Our target is a bacterial cupin type-2 domain-containing protein: MLVKHLPADYNNLAPDGSEIRLLLGVQGGGMAHCTLPAGQTSVAVTHRTVEEIWYFLSGRGEVWRKKDDAEQVTEVFAGTCLTIPLGTSFQFRATGEEPLCFIIATLPPWPGPQEAVVVAGKW

We start from this 74-residue minibinder: QSAEEIVEMMQDMTKQMIFKVRKKKRKLYKEKKKAKGKAKEKIAKKIKRLIRIDNILALNLAILYQIEYYLQQQ

Computed backbone of the complex, before any changes:
Amino acid sequence: MLVKHLPADYNNLAPDGSEIRLLLGVQGGGMAHCTLPAGQTSVAVTHRTVEEIWYFLSGRGEVWRKKDDAEQVTEVFAGTCLTIPLGTSFQFRATGEEPLCFIIATLPPWPGPQEAVVVAGKW
Amino acid sequence: QSAEEIVEMMQDMTKQMIFKVRKKKRKLYKEKKKAKGKAKEKIAKKIKRLIRIDNILALNLAILYQIEYYLQQQ
Repeated sequence: MLVKHLPADYNNLAPDGSEIRLLLGVQGGGMAHCTLPAGQTSVAVTHRTVEEIWYFLSGRGEVWRKKDDAEQVTEVFAGTCLTIPLGTSFQFRATGEEPLCFIIATLPPWPGPQEAVVVAGKW
Repeated sequence: QSAEEIVEMMQDMTKQMIFKVRKKKRKLYKEKKKAKGKAKEKIAKKIKRLIRIDNILALNLAILYQIEYYLQQQ
């Protein structure tokens, strides 16, 4: 049984350019903390094998998601929760003057940076 | 030097450049909060340029991971 406190500093970068602090995982999934610096737009990507659930902690931003016939841009802020189903193209941006911060549940556990494939984005 | 080793070196260099750019941006955001008028506008323009550079570096890093994936499939 493990416990981990959120580290003070980032030293990991996600393939989309966001700052990642890895937290913990179990057999079925993992969790990470993500920061996108103020004013930044992520690289647009799709995942090969992982689906995700995001829960926003602070900041303001927008998340573009496209899968099959569905496409939407969702405004996000503290308390917003959203999914990234497998096969979704997505991009997010921090639209305020503060970083956009959220936690990510990955299902199954994150296999490494090659999981993200660059796609054409909204922005 | 193998192709994979070169790609990993380029990934590390790109990460270092991103960290330096983000350090500069954090400093400029602190200065912007203290500044007023045209001085604040000049700082905002510097931040905007660094955001563009950061976005390009992040895209390059993502592509380098895809190149590494391809090399490992050989």

Every structure and outcome we discuss is computed, and none is measured in an experiment.

## Variant 1

We begin with Lys15Arg, Arg22Leu, Tyr29Trp and Ala58Gly in the binder. Lys15 rests on target Leu13, Tyr29 hydrogen-bonds to target Ala38, and Ala58 only grazes the surface. Arg22 makes a salt bridge with target Glu19 and a hydrogen bond to the target backbone at Gly17.

Upon these replacements, the complex is predicted to form far less readily. No reliable pose emerges, but leucine can make neither of arginine's polar bonds, which is one plausible cause.

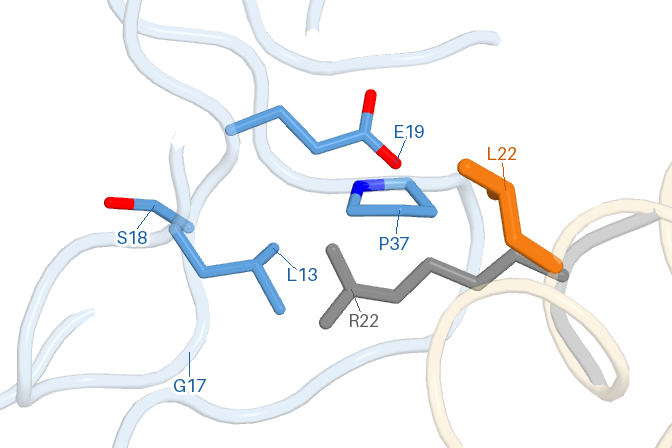
Arg22Leu overlaid on the parent pose, with the old side chain gray, the new one orange, and target residues, including Gly17 and Glu19, blue. Each close-up shows one of several predicted models, with close polar atoms joined by dashes; the text goes by what most predictions agree on, which may be fewer bonds.

## Variant 2

Next come Arg22His, Tyr29Ile, Ala58Thr and Glu68Gln. Arg22 and Tyr29 hold target Glu19 and Ala38, while Ala58 and Glu68 make only glancing contact.

The substitutions sharply reduce predicted affinity. His22 hydrogen-bonds to target Glu19, binder Arg26 takes over the salt bridge, and Thr58 and Gln68 gain contacts. These apparently cannot make up for the lost bonds to the target backbone at Gly17 and Ala38.

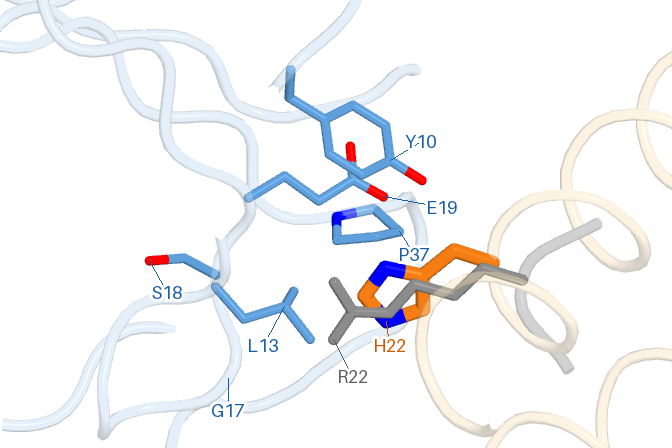
Arg22His beside target Gly17, Glu19 and Pro37.

## Variant 3

Consider Arg22His, Lys25Leu and Asp54Glu. Arg22 pairs with target Glu19, and both Lys25 and Asp54 meet target Gln40.

This combination is expected to worsen binding greatly. The binder cannot be placed with confidence, though we may suspect that histidine, shorter and mostly uncharged, is again a poor stand-in for arginine.

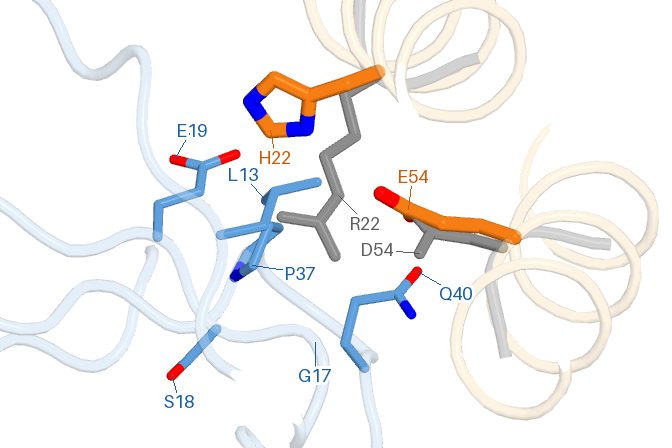
Arg22His and Asp54Glu overlaid on the parent pose, near target Glu19 and Gln40.

## Variant 4

Now take Lys25Ile, Asp54Gly, Ala58Thr and Gln66Ser. Lys25 and Asp54 contact target Gln40, Ala58 brushes target Gly17, and Gln66 hydrogen-bonds to target Arg48 and Ala116.

In the prediction, this variant looks like neither a better nor a worse binder than the parent sequence, which we keep. Thr58 packs against target Gly17, while Gly54 and Ser66 lose contact and the hydrogen bonds to target Gln40 disappear. Either those interactions are dispensable or the new packing offsets them.

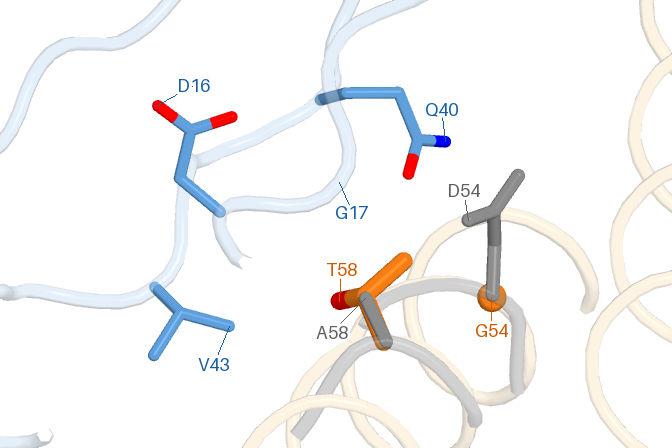
Ala58Thr and Asp54Gly with target Gly17, Gln40 and Val43.

## Variant 5

Here we have Lys25Ile, Arg26Glu, Ile51Val and Gln72Met. Lys25 and Ile51 touch target Gln40, Gln72 hydrogen-bonds to target Gln114, and Arg26 has no regular partner.

Once these are introduced, the modelled interaction weakens drastically, and the pose is uncertain. Since variant 4 tolerates Lys25Ile, suspicion falls on the others. Glu26, for instance, might repel target Glu19.

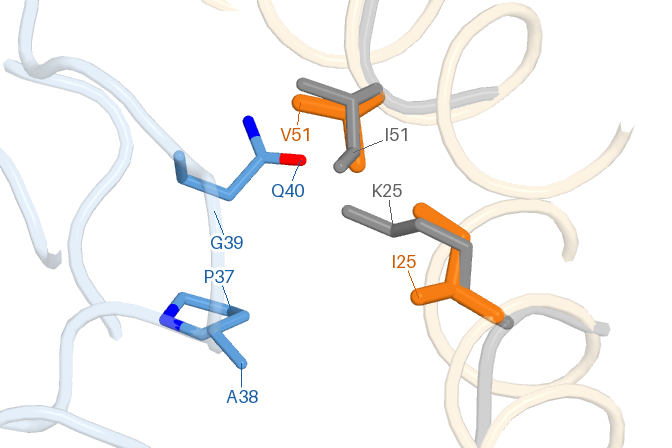
Ile51Val and Lys25Ile overlaid on the parent pose, near target Gly39 and Gln40.

## Variant 6

We turn to Ile18Met, Ala58Ile, Gln66Met and Tyr69Ser. Ile18 lies on target Leu13, Ala58 skims target Gly17 and Val43, and Gln66 and Tyr69 both engage target Arg48.

Following these replacements, the binder is predicted to bind much less tightly. Met18, Ile58 and Met66 all find packing, but Ser69 hardly reaches target Arg48, and binder positions 29 and 66 lose their hydrogen bonds. Removing the broad ring of Tyr69 may be part of the cost.

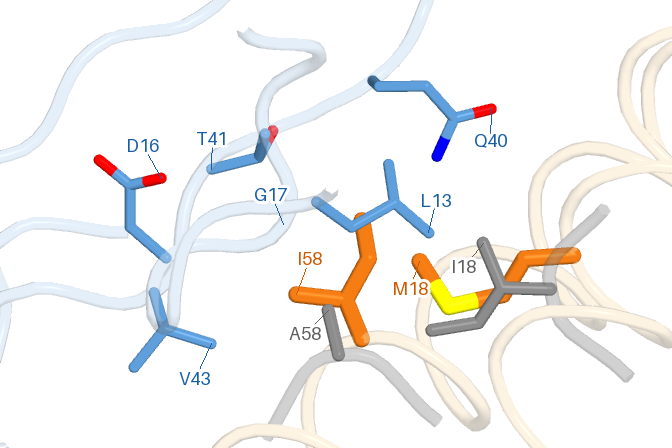
Ala58Ile and Ile18Met with target Leu13, Gly17 and Val43.

## Variant 7

The replacements are Phe19Gln, Asp54Gln, Asn55Gln and Glu68Tyr. Phe19 leans on target Leu13, Asp54 and Asn55 meet target Gln40, and Glu68 grazes target Gln114.

Upon this change, the computed complex forms far less readily. We have no trustworthy contacts to read, but a polar glutamine at position 19 probably covers the target's leucine poorly.

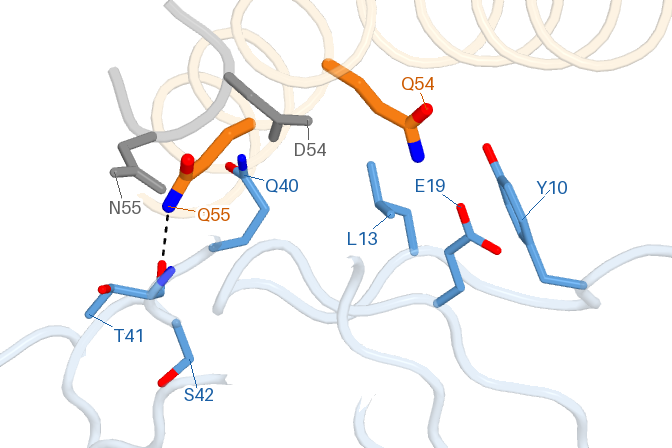
Asn55Gln and Asp54Gln with target Gln40, Thr41 and Ser42.

## Variant 8

Now Asn55Gln comes with Gln11Glu and Lys40Arg. Of the old residues, only Asn55 steadily touches the target, through a hydrogen bond to its Gln40.

The substitutions are about neutral for predicted affinity, so the parent sequence stays. Glu11 and Arg40 remain out of contact, and Gln55 merely brushes target Gln40 and Thr41. That hydrogen bond again seems expendable.

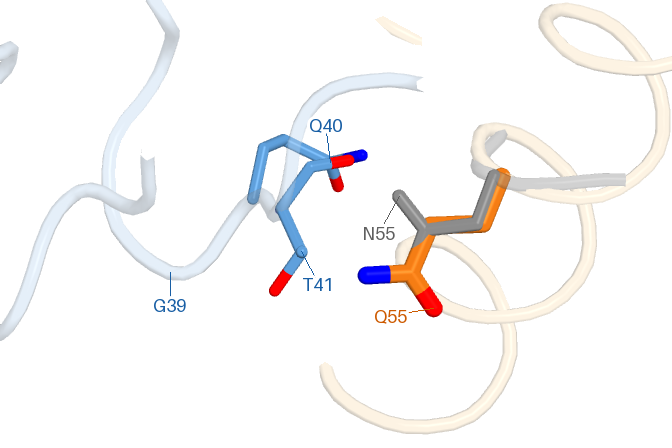
Asn55Gln beside target Gly39, Gln40 and Thr41.

## Variant 9

Consider Ile18Glu, Phe19Tyr and Arg22Met, all on the binder's first helix. Ile18 and Phe19 cover target Leu13, while Arg22 bridges to target Glu19.

Together they are expected to make binding much worse. No dependable pose results, but putting a charge against a hydrophobic residue while removing a salt bridge could hurt twice.

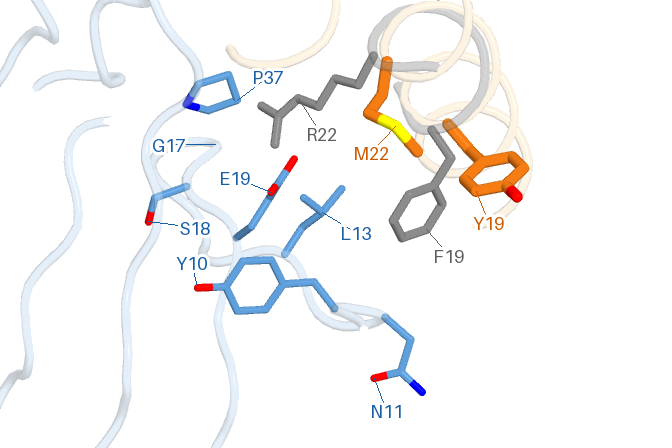
Arg22Met and Phe19Tyr overlaid on the parent pose, near target Leu13 and Glu19.

## Variant 10

Next are Phe19Leu, Ala62Ser and Tyr69Ser. Phe19 contacts target Leu13, Ala62 lightly touches target Pro15, and Tyr69 lies against target Arg48 and Gln114.

As modelled, this variant looks like a worse binder than the parent sequence. Leu19 shifts to target Tyr10, and Ser62 and Ser69 hydrogen-bond to target Pro15 and Arg48, respectively. However, binder Tyr29, Gln66 and Gln72 lose hydrogen bonds. The new polar contacts seem a poor trade for aromatic packing.

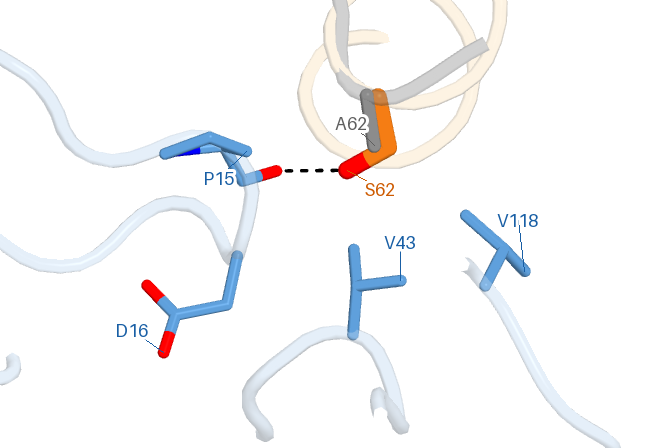
Ala62Ser with target Pro15, Val43 and Val118.

## Variant 11

Take Phe19His, Asp54Val and Asn55Gln. Phe19 sits against target Leu13, and the other two positions contact target Gln40.

Once these are in place, the predicted interaction weakens severely, leaving the pose unresolved. Variant 8 tolerates Asn55Gln, and variant 4 does without the Asp54 side chain, so the more polar ring at position 19 is our leading suspect.

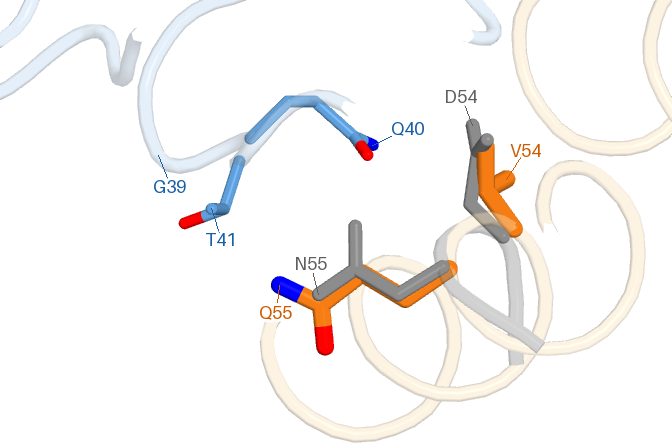
Asn55Gln and Asp54Val with target Gly39, Gln40 and Thr41.

## Variant 12

Here the replacements are Asp12Gln, Ile63Leu and Gln66Asn. Asp12 and Ile63 have no lasting contact, while Gln66 hydrogen-bonds to target Arg48 and the backbone of target Ala116.

Following these changes, the binder is predicted to bind more tightly, and this becomes the parent sequence. Asn66 bonds to the target backbone at both Ala116 and Val118, Leu63 packs against that valine, and Gln12 stays out of contact. Binder Ala62 settles on target Val43, although binder Leu61 leaves target Leu13. The shorter amide and the leucine plausibly fit the target's 116–118 strand better, but we cannot separate their contributions.

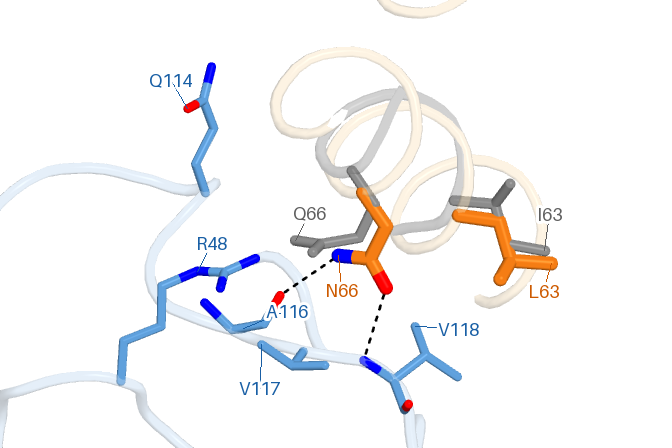
Gln66Asn and Ile63Leu with target Arg48, Ala116 and Val118.

## Variant 13

We move to Lys15Gln, Asp54Asn, Tyr65Lys and Tyr69Phe. In order, the old residues pack against target Leu13, Gln40, Pro113 and Arg48.

Upon these replacements, the complex is expected to form far less readily. With no credible pose we can only guess, but a flexible, charged lysine seems ill suited to replace a ring lying against proline.

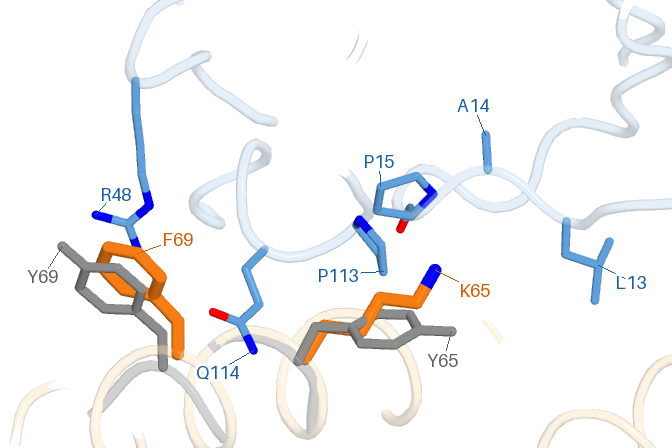
Tyr65Lys and Tyr69Phe overlaid on the parent pose, near target Arg48 and Pro113.

## Variant 14

Now come Arg22Ile, Ala58Asn, Leu59Tyr and Leu63Asn. Arg22 holds target Gly17 and Glu19, Ala58 skims the surface, and the leucines meet target Val43 and Val118.

The substitutions greatly reduce computed affinity, and the binder's placement is unclear. Losing the arginine and disturbing the hydrophobic contacts with both valines could each contribute.

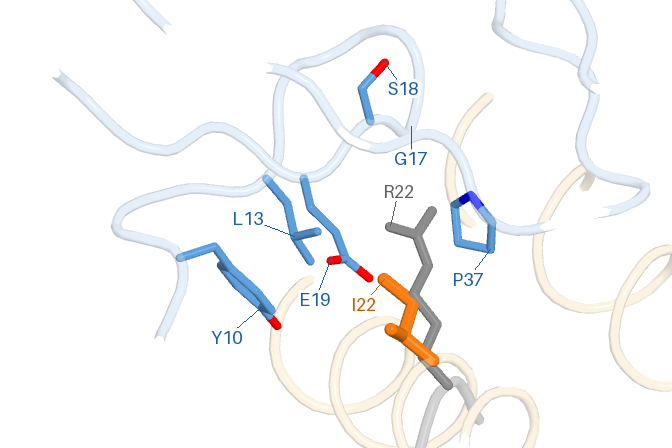
Arg22Ile with target Gly17, Glu19 and Pro37.

## Variant 15

Consider Arg22Ile, Lys25Arg and Asn66Ala. Arg22 pairs with target Glu19, Lys25 bonds to target Gln40, and Asn66 bonds to target Ala116 and Val118.

This set is predicted to worsen binding dramatically. The pose is unreliable, but neither isoleucine nor alanine has a side chain that can hydrogen-bond, so both helices probably lose an attachment to the target backbone.

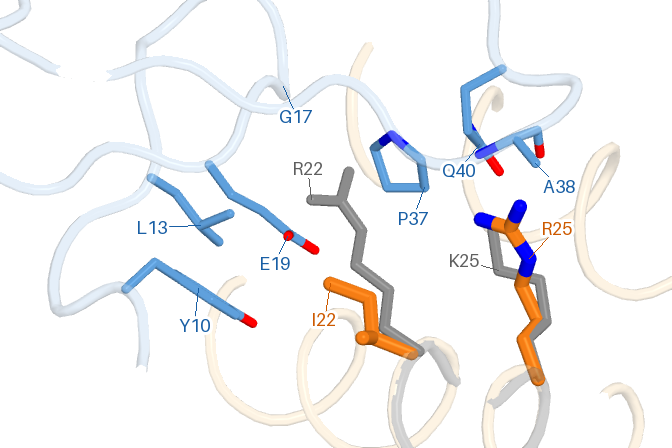
Arg22Ile and Lys25Arg overlaid on the parent pose, near target Glu19 and Gln40.

## Variant 16

Next we have Asn55Gln, Ala58Met, Tyr65Phe and Gln73Asn. Asn55 bonds to target Gln40, Ala58 grazes target Gly17, Tyr65 rests on target Pro113, and Gln73 has no steady partner.

In the prediction, this variant looks like a better binder than the parent sequence, and we carry all four replacements forward. Gln55 keeps the bond to target Gln40 and adds one to the backbone of target Thr41. Met58 reaches target Gly17 and Ser42, Phe65 covers target Pro15 and Pro113, and binder Leu61 returns to target Leu13. Asn73 remains uninvolved. Methionine may fill space that alanine leaves empty, and since variant 8 is neutral, any benefit from Gln55 probably depends on its neighbours.

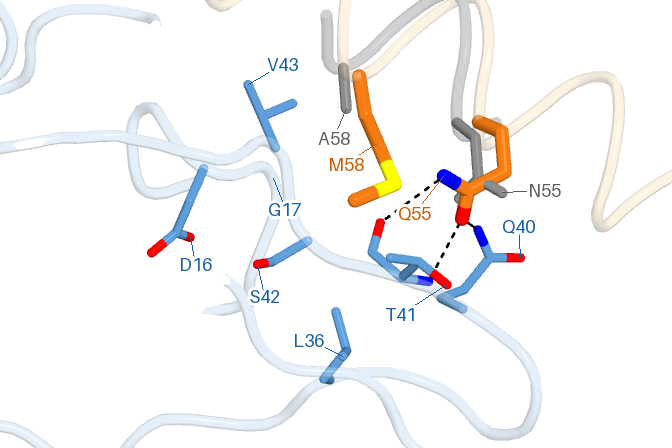
Ala58Met and Asn55Gln with target Gly17, Gln40, Thr41 and Ser42.

## Variant 17

Now take Gln55Asn, Met58Val, Asn66Gln and Glu68Lys. Gln55 and Asn66 bond to the target backbone, Met58 spans target Gly17 and Ser42, and Glu68 brushes target Gln114.

Once these are introduced, the modelled interaction weakens. Asn55 no longer reaches target Thr41, Val58 misses target Ser42, and Gln66 touches target Val118 without the backbone bonds. Side-chain length seems to matter, even when the amide chemistry is unchanged.

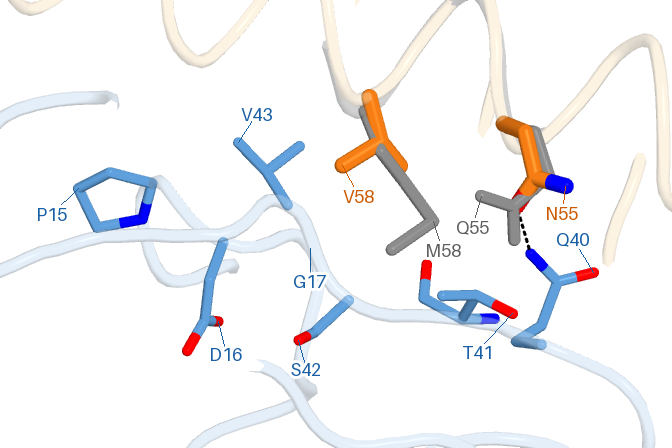
Met58Val and Gln55Asn with target Gly17, Thr41 and Ser42.

## Variant 18

Here are Arg26Lys, Lys32Glu, Asp54Ser and Leu61Gly. Arg26 skims target Tyr10 and Glu19, Lys32 forms a salt bridge with target Glu97, and Asp54 and Leu61 meet target Gln40 and Leu13.

Following these replacements, the binder is expected to bind far less tightly. No convincing pose is found. Glu32 could repel target Glu97, and Gly61 could both remove packing and loosen the helix.

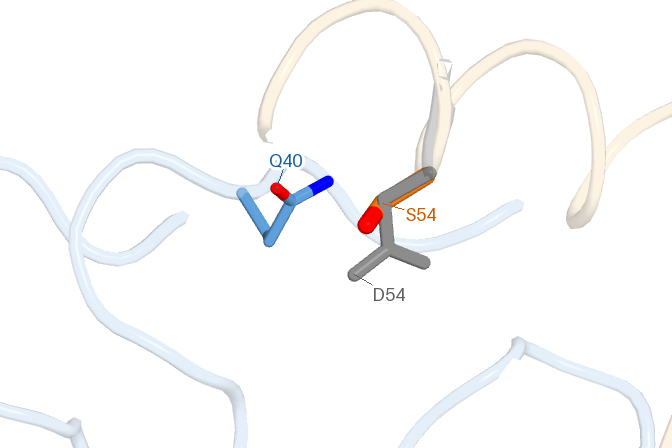
Asp54Ser overlaid on the parent pose, near target Gln40.

## Variant 19

We turn to Phe19His, Lys36Gly and Asp54Val. Phe19 now packs against target Tyr10 and Leu13, Lys36 sits in a binder loop without steady contact, and Asp54 meets target Gln40.

Upon these changes, the predicted complex forms much less readily. His19 hydrogen-bonds to target Tyr10 but leaves target Leu13. Val54 still touches target Gln40, though binder Lys25 loses its bond there. Uncovering the target's leucine is again a plausible cause.

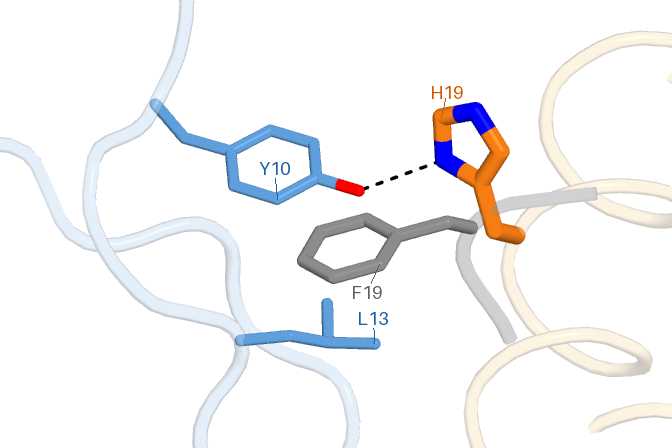
Phe19His with target Tyr10 and Leu13.

## What this target wants

The best predicted design is variant 16, which carries Asp12Gln, Asn55Gln, Ala58Met, Ile63Leu, Tyr65Phe, Gln66Asn and Gln73Asn: QSAEEIVEMMQQMTKQMIFKVRKKKRKLYKEKKKAKGKAKEKIAKKIKRLIRIDQILMLNLALLFNIEYYLQNQ

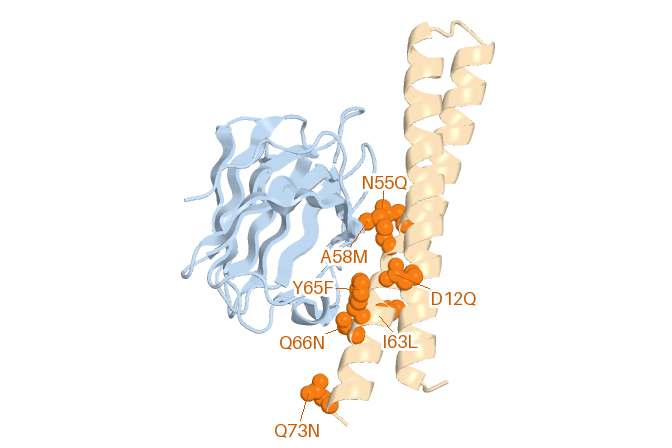
The whole final complex, with the target pale blue, the binder pale orange, and side chains that differ from the start as orange spheres.

Because replacements always come in groups, each preference is an inference. On the binder's first helix, the predictions favor arginine at 22, reaching target Glu19 and Gly17, and phenylalanine at 19, covering target Leu13 alongside binder Ile18 and Leu61. Every variant that changes position 19 or 22 fares worse. Tyrosine at 29 and a positive charge at 32, facing target Ala38 and Glu97, also look worth keeping, on thinner evidence.

On the second helix, the predictions favor hydrophobic packing: methionine at 58 against target Gly17 and Ser42, leucine at 63 against target Val118, and an aromatic ring at 65 against target Pro15 and Pro113. They also favor tyrosine at 69, over target Arg48 and Gln114, and amides sized to meet the target backbone, with glutamine at 55 and asparagine at 66. Contacts with target Gln40 appear more negotiable.

The predictions argue against shortening or neutralizing binder Arg22, putting polar groups against target Leu13, and giving up aromatic packing for an extra hydrogen bond.